A minibinder against a Bacilli phosphohydrolase

The binder covers a broad patch of this phosphohydrolase from Bacilli, running from a strand near the N terminus, across several more strands, to the start of a helix. Every structure and outcome here comes from computation, and nothing has been measured.

The target sequence is: MLGHNNIDWGGLGMQPDIICANGVFCADGKVLLTRESKNTAYYFPGGKVGVGETLTQTLQRELKEELSLVVSPDRFKWAFTHRGTAYNQPGKIVELNCFLVAGSGALKVDSEVYDYKWCRPDDSRIAEVVREALARYSWVVE

The starting binder, 74 residues long, is: MIIEVEAKITDIDMILDQGTYREHEVEAKDGDEIVTFTVTNLLAPYLNVNKEDYLFTLKKTKDGWKLTKYQELN

The two are predicted to dock like this:
Amino acid sequence: MLGHNNIDWGGLGMQPDIICANGVFCADGKVLLTRESKNTAYYFPGGKVGVGETLTQTLQRELKEELSLVVSPDRFKWAFTHRGTAYNQPGKIVELNCFLVAGSGALKVDSEVYDYKWCRPDDSRIAEVVREALARYSWVVE
Amino acid sequence: MIIEVEAKITDIDMILDQGTYREHEVEAKDGDEIVTFTVTNLLAPYLNVNKEDYLFTLKKTKDGWKLTKYQELN
């Protein structure tokens, strides 16, 4: 048997070392993912929550930085929160706070600046924690 | 006041976003009855929609029911 069956106030389980806000863009059974280089895994667009920022403020900032998308926070609908092992950081726990982002059609991103792909959820190049989230919350890609 | 409710979760939504602190509203069903309560980001990620039956321990506050403890039921 896996996972938490009981939580008490004195014996909290896994606490995140890294808290992120992430965007989920879905089209045709695929999800838009990004990576920092050809040697790294694909991950949800987004990033670490900034000091004094809400999750949606963080996501708005990260989408502009990563994808040159200016999106009103009103377009973000929280879908799920998933915790798992941080990519390439054994022993560190990341928390992915994932928001569905409406209007996920054609995106205009310069591939020379940042690598992105519309991935099937089972793509082997997806970071393990992201693949776990997509498997657990498979309804988000339909 | 503290009660225990056996129910299956049907929906979870984020109702307060302060970055590292969040609150979620949980809707759960006990037969035909619906119970609604809040939970913080501390516990919310461990709760599963439409999968497990739970025994919830809920405390009544001025702002409604708050989750204090849960147990998954087999």

In the starting model, binder Ile12, Met14 and His24 gather around target Trp78, binder Asp17 meets the helix at target Leu55 and Thr56, and binder Pro45 lies against target Thr81 and Arg83. The binder's fifth strand runs past target Asn6 and Trp9. Each round mutates the current lead, initially this design.

In round one, Asp17→Thr with Tyr70→Val is likely a major setback. Binder Asp17 normally hydrogen-bonds to the backbone of target Leu55 and Thr56, while Tyr70 rests on target Asn6. The variant cannot be placed reliably. Threonine may be a poor partner for that backbone, but the two mutations cannot be separated here.

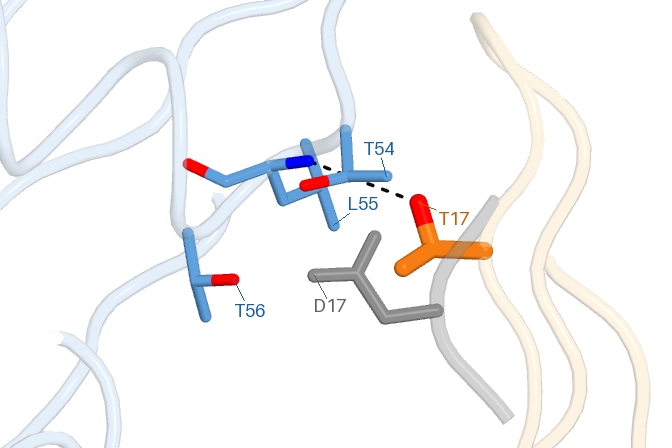
Asp17→Thr beside target Thr54, Leu55 and Thr56, with the old side chain gray, the new one orange and target residues blue. Here and below, any dashes link polar atoms that lie close in one sampled model; some don't hold up in repeat predictions, and the text doesn't count them.

Engineered into the current lead, Ile12→Met and Arg22→Asp are predicted to loosen binding sharply. In the lead, Ile12 touches target Trp78, and Arg22 forms a salt bridge with target Glu95 and a hydrogen bond with Asn97. No trustworthy pose emerges for the variant. Repulsion between the new aspartate and Glu95 is plausible, though the methionine may contribute.

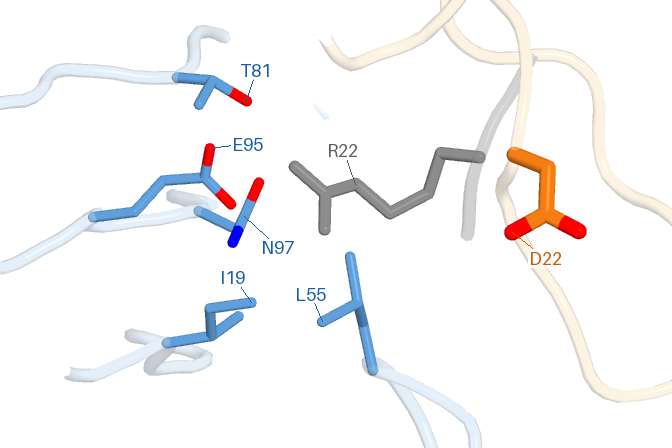
Arg22→Asp, laid onto the earlier pose, near target Leu55, Glu95 and Asn97.

The Leu43→Gln variant shows better predicted binding and becomes the current lead. Leucine contacts target Ile7 and Trp9, whereas glutamine keeps only Trp9. Elsewhere, binder Asp11 gains a salt bridge to target Lys77, Ala44 reaches target Trp78, and binder Met14 trades target Leu55 for Phe99, while hydrogen bonds from binder Asn41 and Tyr46 lapse. The benefit may come from this wider resettling.

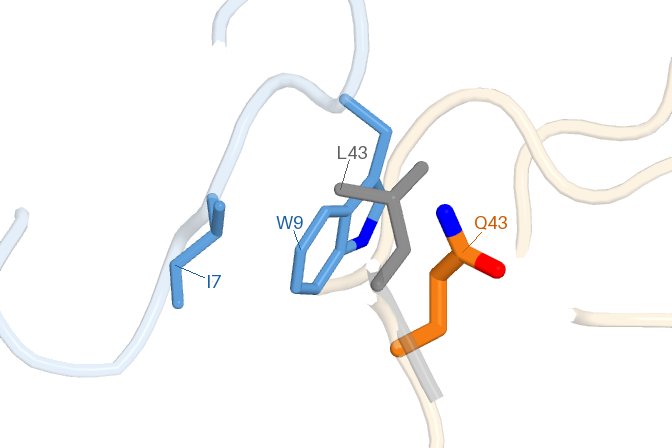
Leu43→Gln beside target Ile7 and Trp9.

The binder with Arg22→Ser and Tyr70→Leu is a stronger predicted hit than the current lead, and both mutations carry forward. Ser22 gives up target Glu95 and Asn97 and only grazes Leu55, so the arginine's salt bridge appears dispensable. Where Tyr70 lay against target Asn5, Ile7 and Trp9, leucine keeps Trp9 and makes a backbone hydrogen bond with Ile7. Binder Glu72 pairs likewise with target Asn5. Better strand pairing could explain the gain, although neither mutation is tested alone.

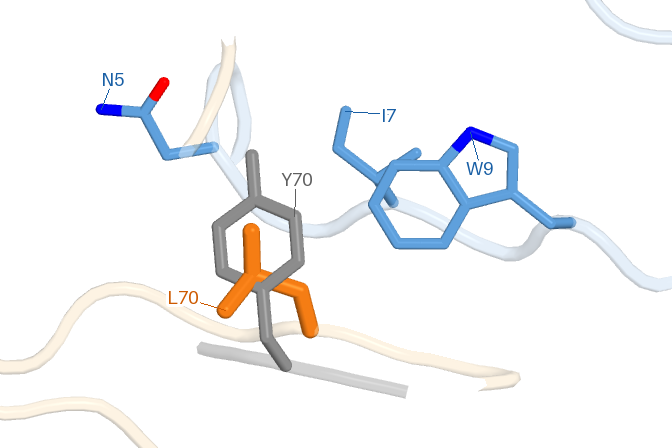
Tyr70→Leu beside target Asn5, Ile7 and Trp9.

Think of Glu72→Pro with Leu73→Tyr as neutral for predicted binding, so the lead stays. Proline, lacking an amide hydrogen, loses the hydrogen bonds to target Asn5 and only skims Asn5 and Asn6. Tyr73 loses leucine's faint touch on target Met1. This end of the pairing seems to contribute little.

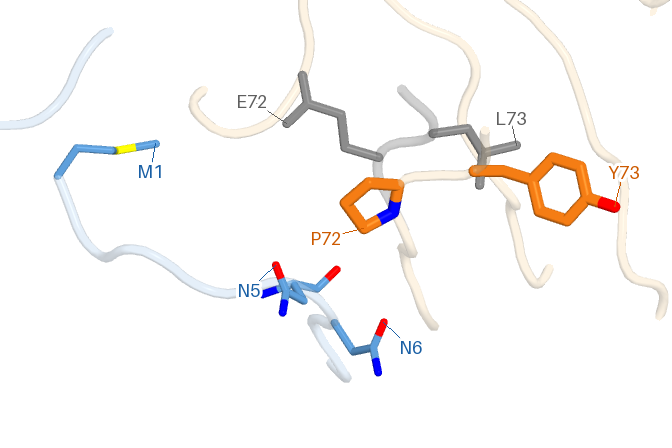
Glu72→Pro and Leu73→Tyr near target Met1, Asn5 and Asn6.

Leu42→Glu with Gln43→Glu, set against the current lead, computes as equivalent and is not kept. Position 42 brushes target Gln15 and Arg83 before and after, while Glu43 loses glutamine's steady contact with target Trp9. Neither loop side chain appears to bear much load.

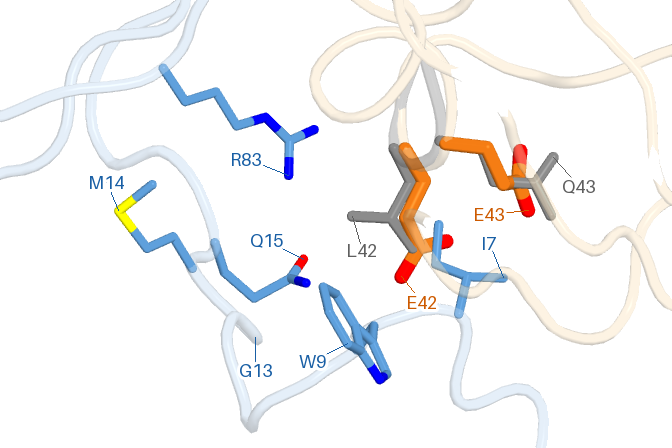
Leu42→Glu and Gln43→Glu near target Trp9, Gln15 and Arg83.

In round seven, Pro45→Ile with Leu67→Phe is likely a large step back. Ile45 still sits on target Thr81 and Arg83, and Phe67, like leucine, meets target Trp9. However, the backbone at 45 loses its hydrogen bonds to target Arg136 and Tyr137, and the pose shifts. Proline's ring may hold the loop in shape, though the bulkier phenylalanine could also displace the binder.

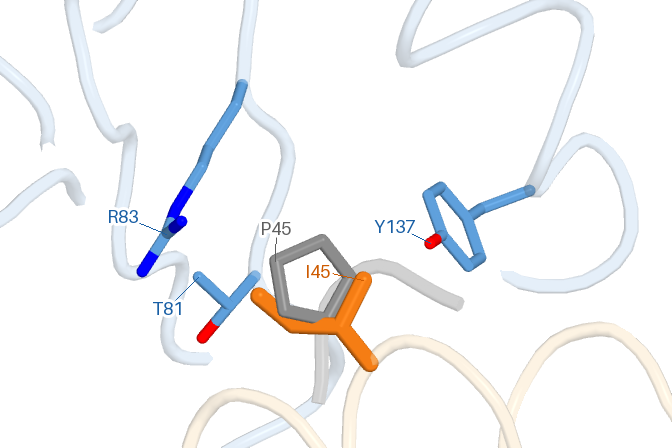
Pro45→Ile beside target Thr81, Arg83 and Tyr137.

Built into the current lead, Asp17→Gly and Leu73→Pro are expected to weaken binding greatly. The variant has no dependable pose. Leu73 has only a glancing contact with target Met1 to lose, whereas Asp17 bonds to the target's helix backbone and Thr56 side chain. Glycine cannot replace those bonds, making it the likelier cause.

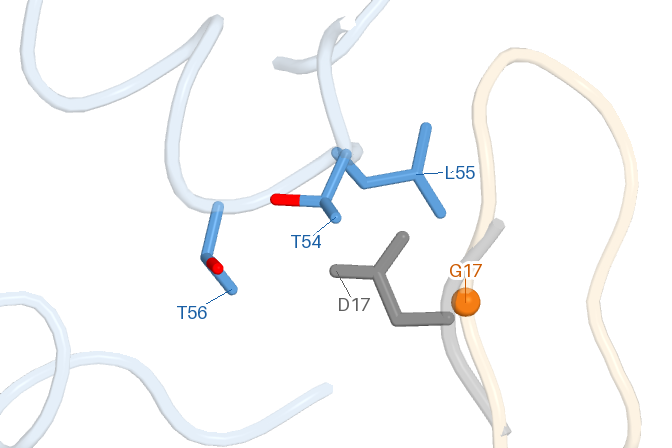
Asp17→Gly, laid onto the earlier pose, beside target Thr54, Leu55 and Thr56.

The variant with Leu42→Lys and Pro45→Lys shows far poorer modelled binding. Position 42 remains peripheral, just grazing target Trp9. Lys45 keeps contact with target Thr81 and Arg83, but puts a positive charge beside that arginine and loses the backbone bonds to target Arg136 and Tyr137. Binder Thr68 also unpairs from target Trp9. Repulsion may compound the loss of proline's rigidity.

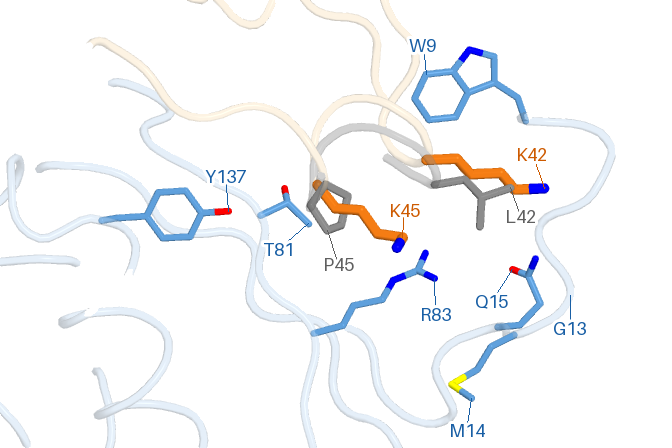
Leu42→Lys and Pro45→Lys near target Trp9, Thr81, Arg83 and Tyr137.

With Gln71→Arg and Glu72→Ile, the binder is predicted to be a comparable hit, and the lead is unchanged. Arg71 rests on target Asn6 as glutamine does. Ile72 loses a side-chain hydrogen bond to target Asn5 but keeps the backbone one, as suits a contact made through strand pairing.

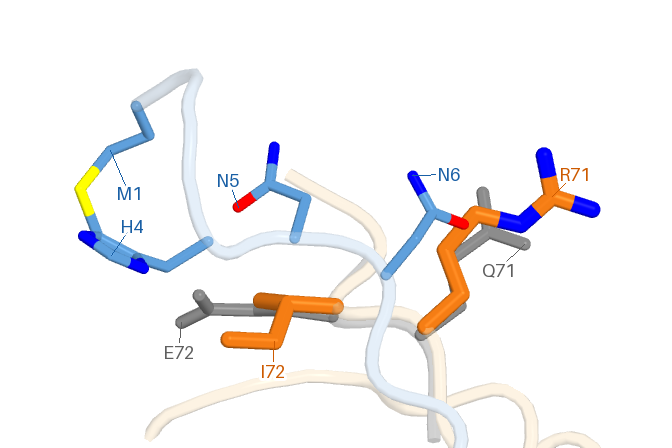
Gln71→Arg and Glu72→Ile near target His4, Asn5 and Asn6.

Val49→Ile with Glu72→Gln is best read as neutral in the models, and neither is retained. The larger Ile49 turns a light touch on target Trp139 into packing, while Gln72 keeps only the backbone bond to target Asn5. Either both effects are small or they cancel.

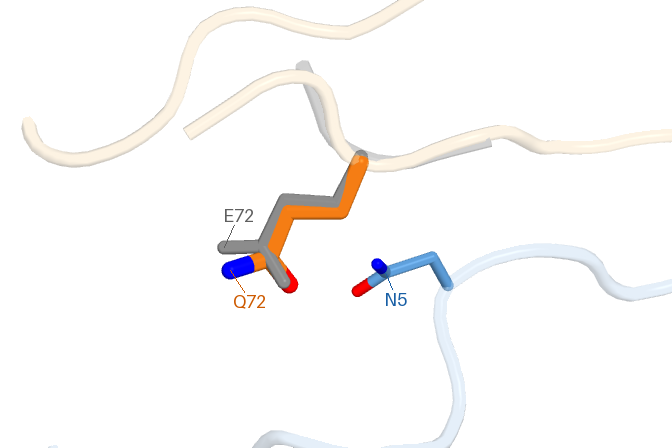
Glu72→Gln beside target Asn5.

Asp17→Met with Leu42→Phe, compared with the current lead, is predicted to be far weaker. No convincing pose is found, so it is unclear whether phenylalanine could build on leucine's faint contacts around target Gln15. Methionine cannot reproduce aspartate's hydrogen bonds to target Leu55 and Thr56, which again points to position 17.

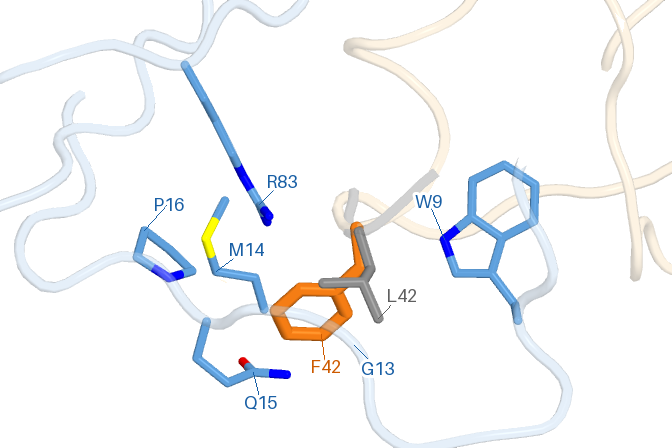
Leu42→Phe, laid onto the earlier pose, near target Trp9, Gln15 and Arg83.

In round thirteen, Leu67→Arg is likely a severe setback. Leucine lies against target Trp9, which arginine scarcely reaches. Binder Gln43 also leaves Trp9, and Tyr46 takes over from Pro45 in bonding to target Arg136. This single mutation isolates position 67, and suggests that nonpolar cover on the indole helps seat the binder.

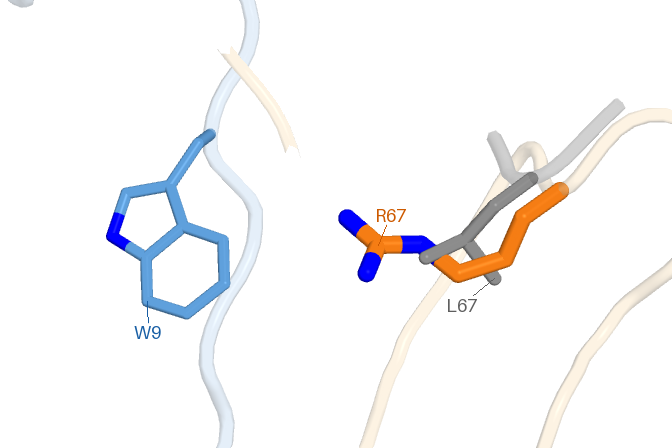
Leu67→Arg beside target Trp9.

Introduced together, Asp17→His and Leu67→Lys greatly loosen the current lead's predicted binding. They remove both the carboxylate facing target Leu55 and Thr56 and the leucine on target Trp9, and the complex cannot be modelled with confidence. Either loss might suffice.

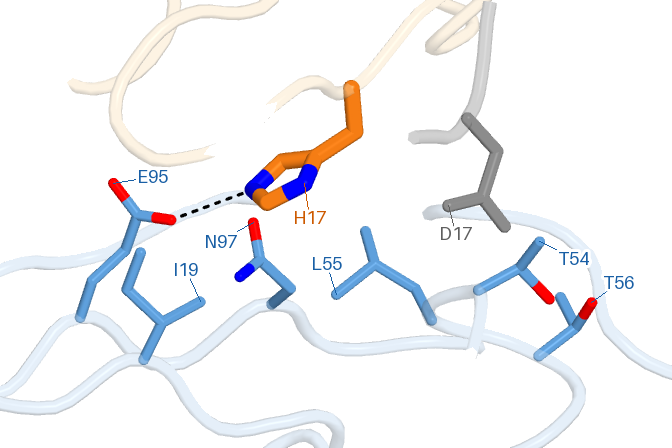
Asp17→His near target Thr54, Leu55 and Thr56.

The variant with Asp17→Asn and Val49→Ile shows much poorer computed binding. Ile49 again meets target Trp139, as it did in a neutral round, so suspicion falls on Asn17. It still bonds to the target's Leu55 backbone and Thr56 side chain, but loses the Thr56 backbone. The exposed amides and partial positive charge at the start of a helix probably call for a carboxylate, which would fit every replacement tried here.

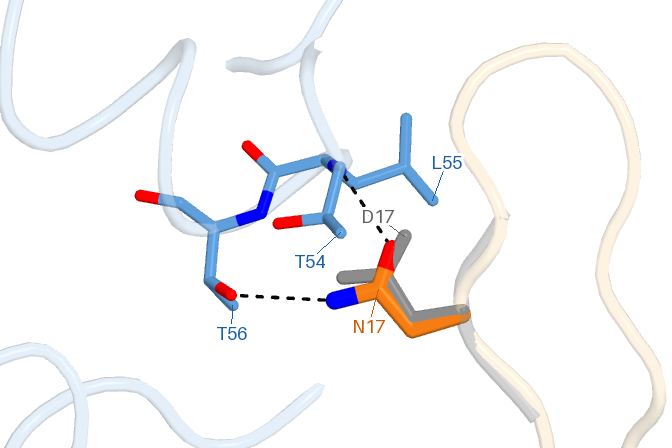
Asp17→Asn beside target Thr54, Leu55 and Thr56.

The binder with Asn48→Leu and Glu52→Ile is a stronger predicted hit and replaces the current lead. Asn48 hydrogen-bonds to the target's Arg136 backbone and Trp139 and touches Tyr137. Leucine drops those bonds and nestles against Arg136 and Tyr137. Position 52 has no stable target contact either way, so nonpolar packing at 48 is the likelier explanation, though an indirect effect of Ile52 remains possible.

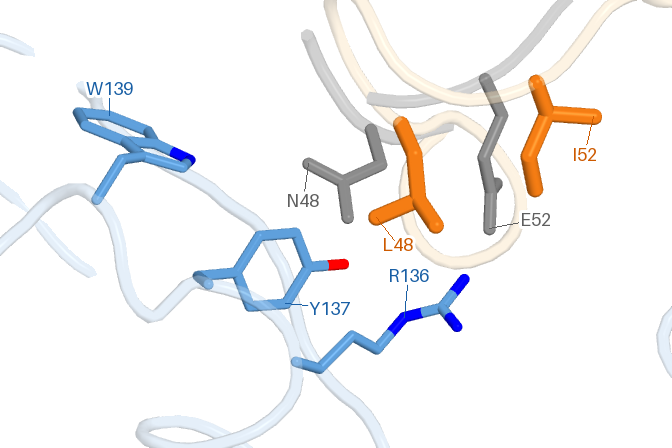
Asn48→Leu and Glu52→Ile, shown with target Arg136, Tyr137 and Trp139.

This design is the best overall, carrying Arg22→Ser, Leu43→Gln, Asn48→Leu, Glu52→Ile and Tyr70→Leu. It is predicted to bind far better than the start, with a confidently modelled interface.

Its sequence is: MIIEVEAKITDIDMILDQGTYSEHEVEAKDGDEIVTFTVTNLQAPYLLVNKIDYLFTLKKTKDGWKLTKLQELN

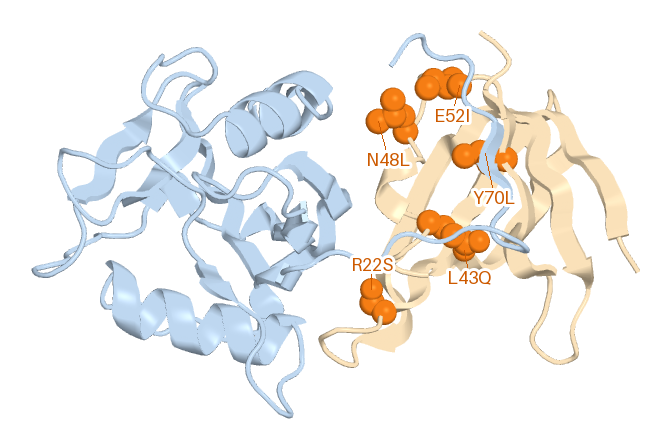
The final complex, with the target pale blue, the binder pale orange and side chains that differ from the start as orange spheres.

The predictions favor a binder with aspartate at 17 to cap the helix at target Leu55 and Thr56, leucine at 67 against target Trp9, and probably proline at 45 over target Thr81 and Arg83. The best design adds leucine at 70, where the backbone pairs with the target's N-terminal strand, and leucine at 48 against target Arg136 and Tyr137. Glutamine is preferred to leucine at 43. Binder Ile12, Met14 and His24 cover target Trp78, though none is tested alone, while positions 42, 49 and 71 to 73 look permissive. The changes to avoid are losing the carboxylate at 17, putting a positive charge at 67, replacing Pro45 and, less certainly, placing an acid at 22 near target Glu95.